# Minibinder substitutions against a VOC domain-containing protein

The target is a VOC domain-containing protein.

Target sequence: MAAPFRKLEYLYVGTSDFERDLAYYRDVLKAELVWNLTGFGAHVAAFKVGLGPLLLIADHRPAPSCMPVYAVEDLDAAVRALKKRGWKPHGGRIEIPNGPCQPFEDPSGNRFAIFENVRPNVFR

Starting minibinder: MNDIDLEELFEIAKRKFEELLESDEDSEEEKKILILLMLGFIGFMIFIGDEKNKKKAKKKYKEVKELEKKFMEKQ

A model of the two together, with the target as the first chain:
């Protein structure tokens, strides 16, 4: 049985200085700023760096850190299938703007999340 | 590219939800979607925020749960 992970949508990267790092990605890496969010005391900016996932810099994440976020077609089915293989969630299921989301950790403690993208245009 | 203010989006969704809750029109699916959007705007920050951001978001989360309760009571 194949893994349920469809697409790596986001790499969630912590920043210790949001404005400094925003300028670094924009001016040094020449990445395309796709959107910029504020709210609840935090800032997140999404960059298109290449053909892969959006790279999100966030000042409410530990720096340094990188959290891969994968889309799945059906979150309930994915969670059921993964649990049969000894996978465990990290904390409860949450809602993110795009849809339902389930964080998890690998055995080494690396943070991941999977989500079902039911509202792909929520920031339009 | 637009700057996005999640707190503003939350308040817009909340206002629309409250309008639909007081309306006699059938809007069950719209109200469910608005609840999920409000939770999503909060969850985006709760998901990975520090303790300070989590406290602000938890206050809004309780507010959404109260609105959800009102929706369920009208069912």
């Amino acid at each position: 049985m194949a893994a349920p992970f469809r697409k790596l949508e986001y790499l969630y990267v912590g920043t210790s200085d949001f404005e400094r790092d925003l300028a670094y990605y924009r001016d040094v890496l020449k990445a395309e700023l796709v959107w910029n969010l504020t709210g609840f005391g935090a800032h997140v900016a999404a960059f298109k760096v290449g053909l892969g996932p959006l790279l999100l810099i966030a000042d409410h994440r530990p720096a340094p850190s990188c959290m891969p976020v994968y889309a799945v077609e059906d979150l309930d089915a994915a969670v059921r299938a993964l649990k049969k293989r000894g996978w465990k969630p990290h904390g409860g299921r949450i809602e993110i703007p795009n849809g339902p989301c389930q964080p998890f950790e690998d055995p080494s403690g690396n943070r991941f999340a999977i989500f079902e993208n039911v509202r792909p245009n929520v920031f339009r | 590219m637009n700057d996005i203010d999640l707190e503003e989006l939350f308040e817009i969704a909340k206002r629309k939800f409250e309008e639909l809750l007081e309306s006699d029109e059938d809007s069950e699916e719209e109200k469910k979607i608005l609840i999920l959007l409000m939770l999503g705007f909060i969850g985006f920050m709760i998901f990975i925020g520090d303790e300070k951001n989590k406290k602000k978001a938890k206050k809004k989360y309780k507010e959404v749960k109260e609105l959800e309760k009102k929706f369920m009571e009208k069912q």

All structures here are computer models, and all effects on binding are predicted from them rather than measured.

## F44Y

What follows from adding a hydroxyl to Phe44, in the binder's second helix?

Prediction: The mutant is inferior by the score, so the starting design remains the incumbent. Phe44 rests against target Tyr12, Leu37 and Pro97, whereas the tyrosine version cannot be placed reliably. This largely nonpolar patch may accommodate a hydroxyl poorly.

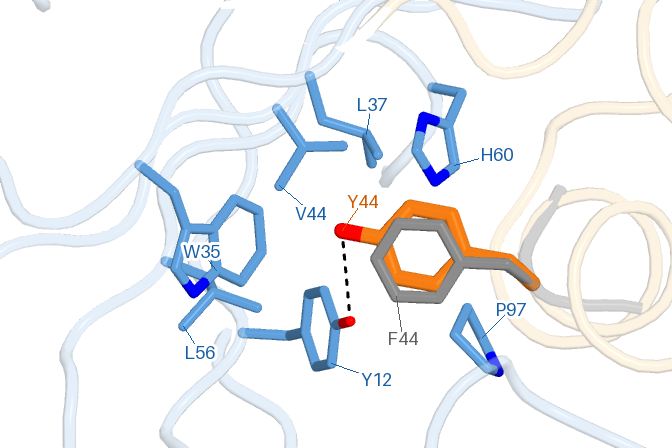
F44Y near target Tyr12, Leu37 and Pro97, with the old side chain gray, the new one orange and target residues blue. In every panel, a dashed line is a polar contact in that particular model; the discussion ignores those that don't recur across predictions.

## D50I

How does isoleucine fare in place of the binder's loop residue Asp50?

Prediction: The calculation disfavors it. Asp50 only grazes target His60, yet the mutant has no dependable docking position. A bulky, branched side chain may suit this loop badly.

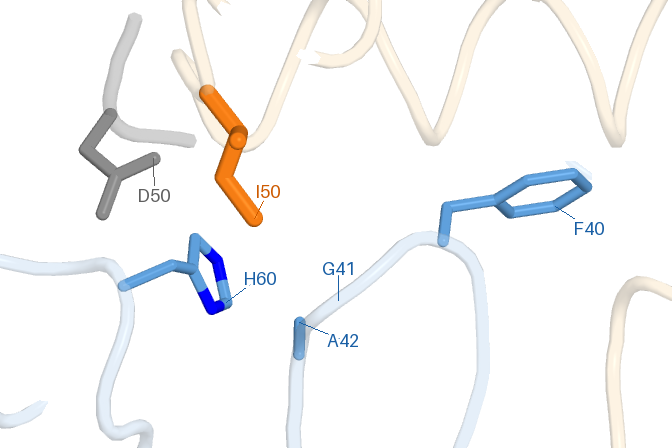
D50I beside target Phe40 and His60.

## F44G

What if binder Phe44 loses its side chain altogether?

Prediction: The score is essentially unchanged, and the incumbent stays. Glycine gives up the packing against target Tyr12, Leu37 and Pro97 and merely brushes His60 and Glu95. The contacts do not explain why this costs so little.

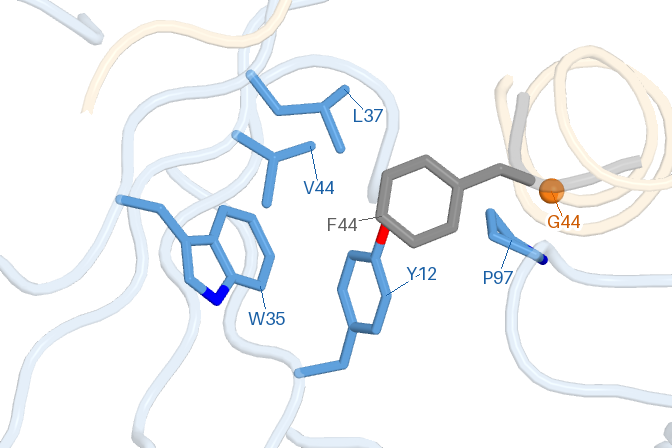
F44G with target Tyr12, Leu37 and Pro97.

## E7R/K56E

What comes of reversing a charge in both the first and third binder helices?

Prediction: This pair is disfavored. Glu7 lies against target Gly39 and Phe40 and hydrogen-bonds to the latter's backbone, while binder Lys56 also touches Phe40. The mutant yields no trustworthy complex, and either reversal could be responsible.

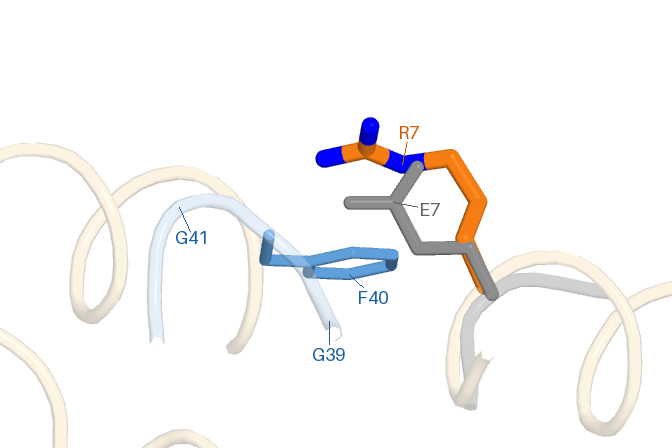
E7R next to target Gly39, Phe40 and Gly41.

## I4H/N53V

How do histidine in the binder's strand and valine in its third helix compare with the incumbent?

Prediction: They come out about level and are not kept. Like Ile4, His4 makes backbone hydrogen bonds with target Asn36 and Thr38 and contacts Leu37 and Phe123. Val53 settles against target Phe40 and Ala42, which Asn53 only skims. Main-chain pairing may explain the tolerance at position 4.

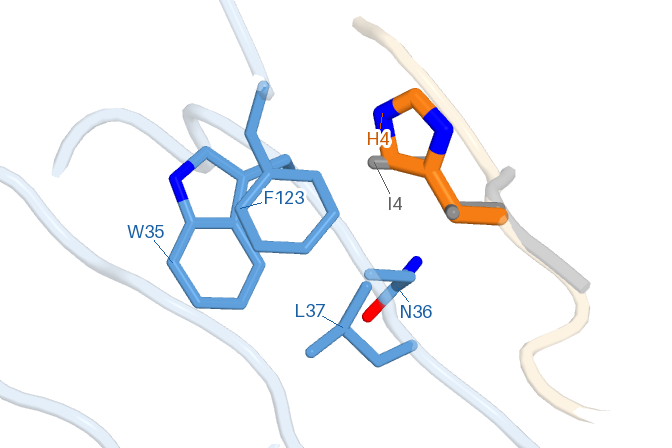
I4H among target Asn36, Leu37 and Phe123.

## M1W/D3H

What do two aromatic rings do at the binder's N-terminus?

Prediction: By the score, the result is inferior. Met1 has only faint contact with target Val34 and Trp35, as does Asp3 with target Asn36. The mutant's placement is uncertain, so its contacts offer no explanation.

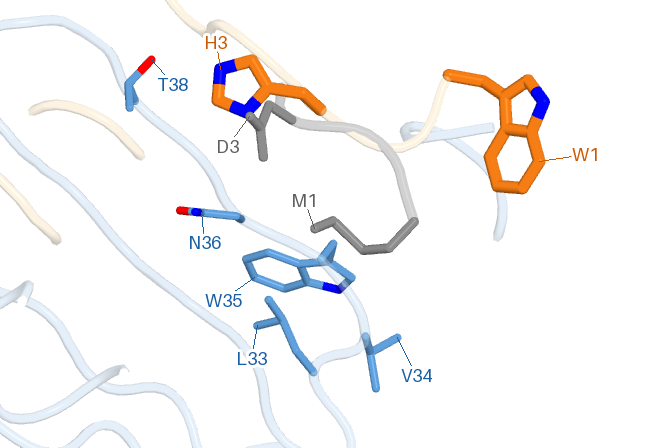
M1W/D3H laid onto the earlier design's pose, near target Val34, Trp35 and Asn36.

## N2R/I48F

Where does arginine in the strand, combined with phenylalanine in the second helix, leave the binder?

Prediction: The calculation favors this mutant, which becomes the incumbent. Asn2 scarcely reaches the target, but Arg2 pairs with the backbone of target Asn36 and hydrogen-bonds to those of Phe123 and Arg124. Phe48 retains isoleucine's packing against target Tyr12 and Met67, and its contact with Arg61 becomes a backbone hydrogen bond. Either substitution could supply the gain.

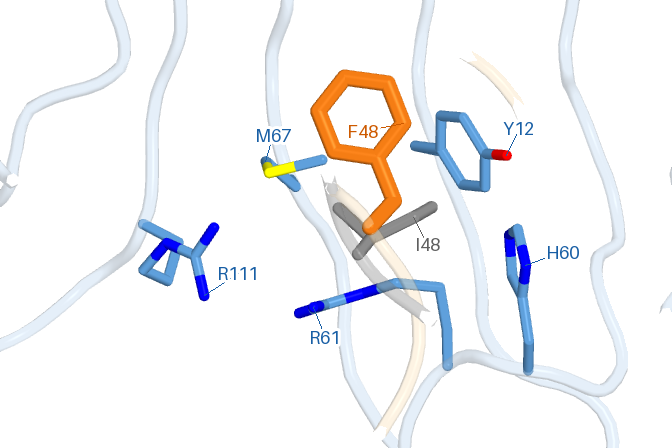
I48F with target Tyr12, Arg61 and Met67.

## R2V/L36G

What happens when binder Arg2 becomes valine and Leu36, in the second helix, becomes glycine?

Prediction: The mutant is far inferior by the score. It has no reliable pose to preserve the hydrogen bonds of Arg2 or the contact of Leu36 with target Glu95. Glycine may destabilize the helix, though its effect is not isolated.

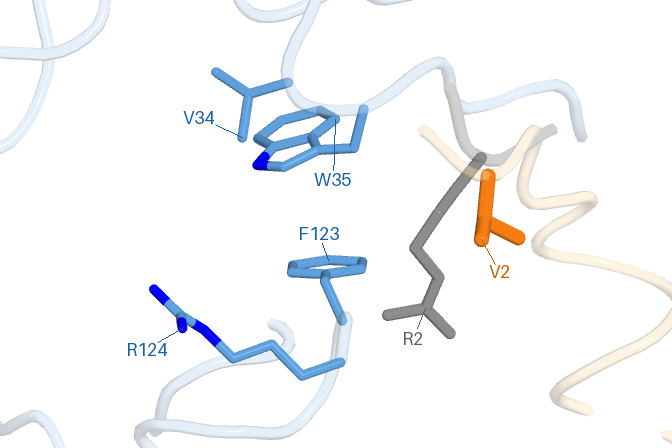
R2V near target Val34, Phe123 and Arg124.

## R2T/M45I

How about threonine at binder position 2, with isoleucine replacing Met45 in the second helix?

Prediction: Superior by the score, this pair is carried forward. Thr2 loses target Arg124 but pairs backbones with Val34 as well as Asn36, consistent with threonine's preference for strands. Met45 packs broadly, including against target Leu37, Phe40 and Ala42, which Ile45 touches only lightly. The longer strand pairing may help, but the credit cannot be divided.

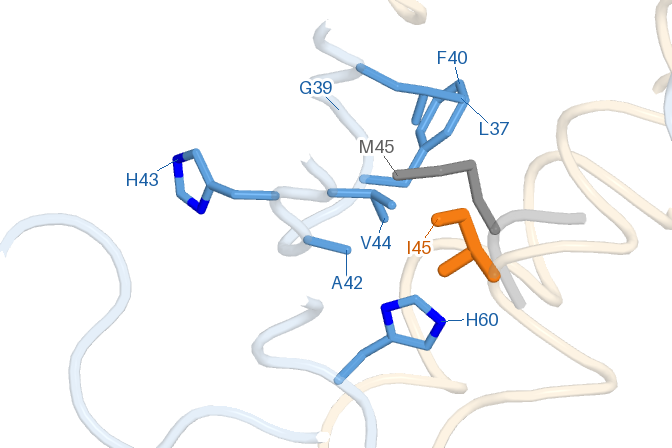
M45I amid target Leu37, Phe40, Ala42 and His60.

## D50G

What does glycine do in place of Asp50 in the binder's loop?

Prediction: It is favored and joins the incumbent. The backbone hydrogen bond that Asp50 now makes with target His60 fades to a slight touch, while binder Phe48 gains target Pro103 and binder Lys56 gains target Gly41. Some other packing is lost. Given the earlier isoleucine result, the loop may benefit from flexibility.

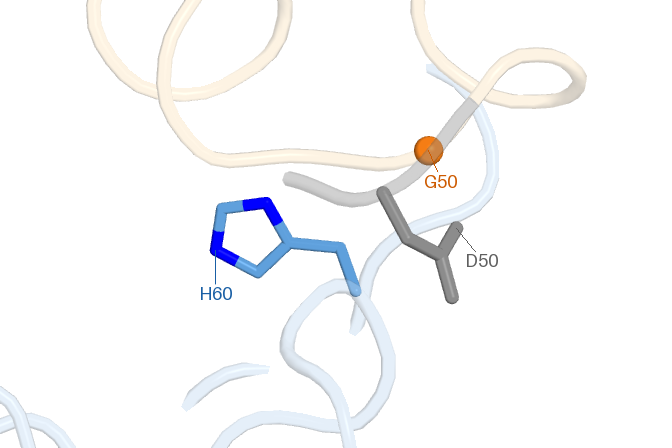
D50G beside target His60.

## F47A

What is the effect of trimming Phe47, in the binder's second helix, to alanine?

Prediction: The calculation strongly disfavors it. The ring lies against target Ile94, and without it no credible complex emerges. Alanine suits helices, so lost hydrophobic contact is the likelier cause.

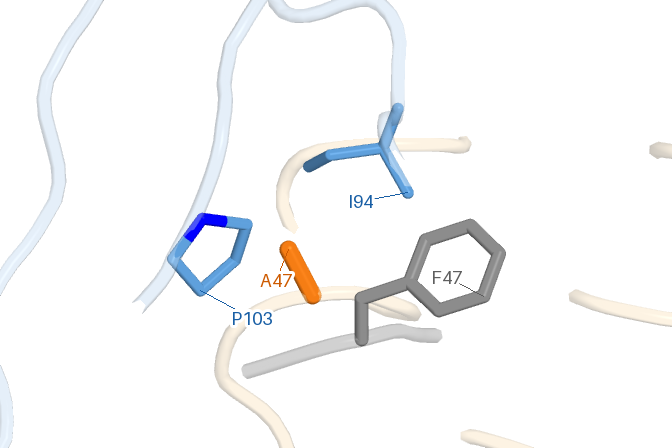
F47A with target Ile94 and Pro103.

## M1S

How does serine serve as the binder's first residue?

Prediction: It scores as inferior to methionine. Both touch target Leu33, but contacts shift elsewhere: binder Phe48 loses target Pro103, for example, while binder Phe10 regains target Phe40. Methionine may be the better nonpolar partner for leucine.

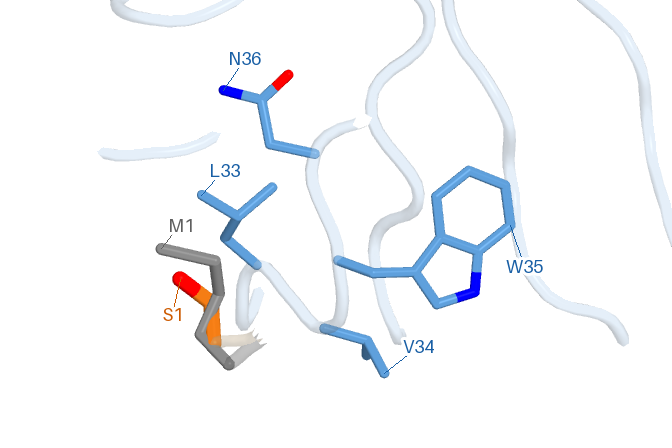
M1S near target Leu33 and Val34.

## L39K

What results from placing lysine at position 39 of the binder's second helix?

Prediction: The score rates it superior, making this the new incumbent. Leucine and lysine both lie against target Glu95, and no other contacts change. A positive charge plausibly complements the glutamate, although no salt bridge is modelled.

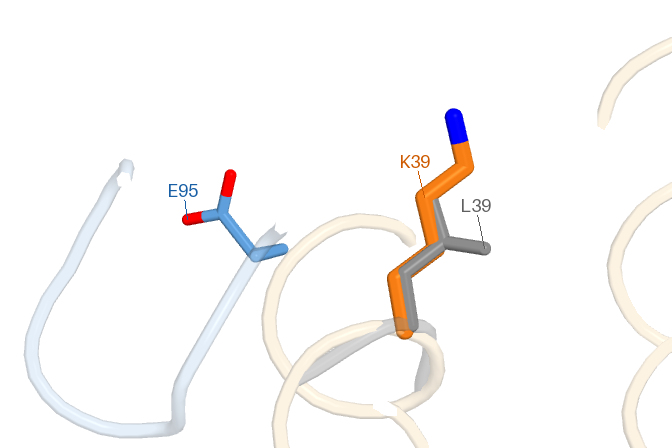
L39K next to target Glu95.

## F48M

Does it matter whether binder position 48 holds phenylalanine or methionine?

Prediction: The two roughly tie, and Phe48 stays. Methionine keeps target Tyr12, Met67, Ile94 and the hydrogen bond to Arg61, trading Pro103 and Ala113 for Cys101. The site seems to accept either large hydrophobic group.

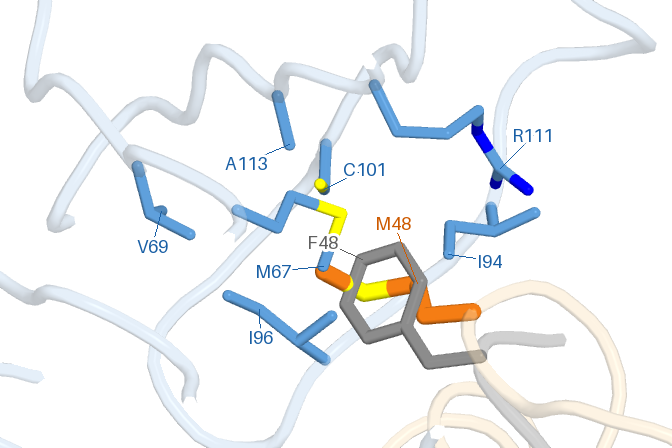
F48M among target Met67, Ile94, Cys101 and Ala113.

## L36G/F44I

How does the binder respond to glycine at 36 and isoleucine at 44, both in its second helix?

Prediction: The combination is heavily disfavored. Gly36 exchanges packing against target Glu95 for a backbone hydrogen bond to Arg119. Ile44 keeps target Ile96 and Pro97 but loses Tyr12 and Leu37. Since F44G was neutral in the starting design and both L36G mutants fall sharply, suspicion rests on Gly36, without proof.

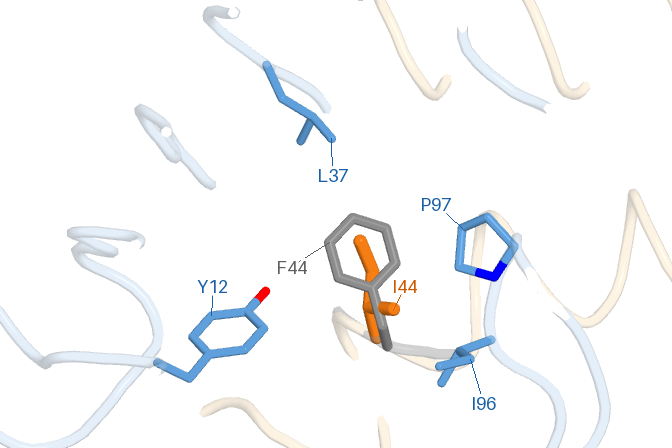
F44I with target Tyr12, Leu37, Ile96 and Pro97.

## K60L

What if leucine replaces Lys60 in the binder's third helix?

Prediction: The mutant is inferior by the score and is set aside. Both side chains contact target Phe40, but nearby binder Lys56 loses that residue as Ile45 gains it, and packing shifts around binder Phe44 and Phe48. These exchanges give no clear reason for the decline.

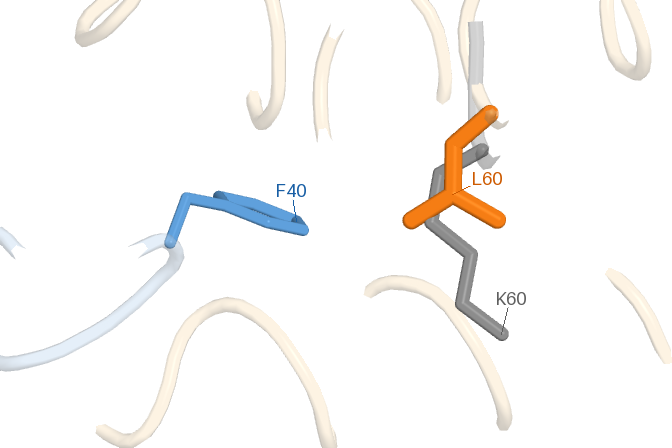
K60L beside target Phe40.

## What this target wants from a binder

The best design carries N2T/L39K/M45I/I48F/D50G. It is far superior to the start by the score, and its interface is predicted with confidence.

Final sequence: MTDIDLEELFEIAKRKFEELLESDEDSEEEKKILILLMKGFIGFIIFFGGEKNKKKAKKKYKEVKELEKKFMEKQ

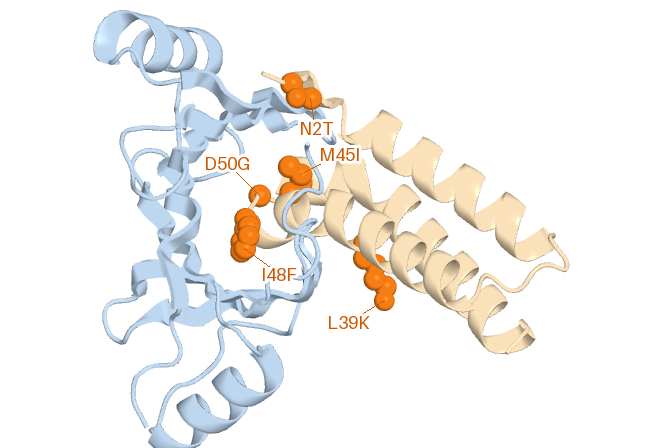
The final complex, with the target pale blue, the binder pale orange and side chains that differ from the start as orange spheres.

The predictions favor a binder strand whose Thr2 and Ile4 pair with the backbone of target Val34, Asn36 and Thr38, preceded by methionine against target Leu33. In the second helix, they favor large hydrophobic side chains: Phe47 on target Ile94, and phenylalanine or methionine at 48 against target Tyr12 and Met67. They also prefer lysine at 39, near target Glu95, and glycine at loop position 50. Binder Glu7, Lys56 and Lys60 are best retained around target Phe40.

The single substitutions they disfavor are F47A above all, then F44Y, D50I, M1S and K60L. E7R/K56E, M1W/D3H and both combinations containing L36G are also expected to weaken binding, though that evidence applies only to the pairs.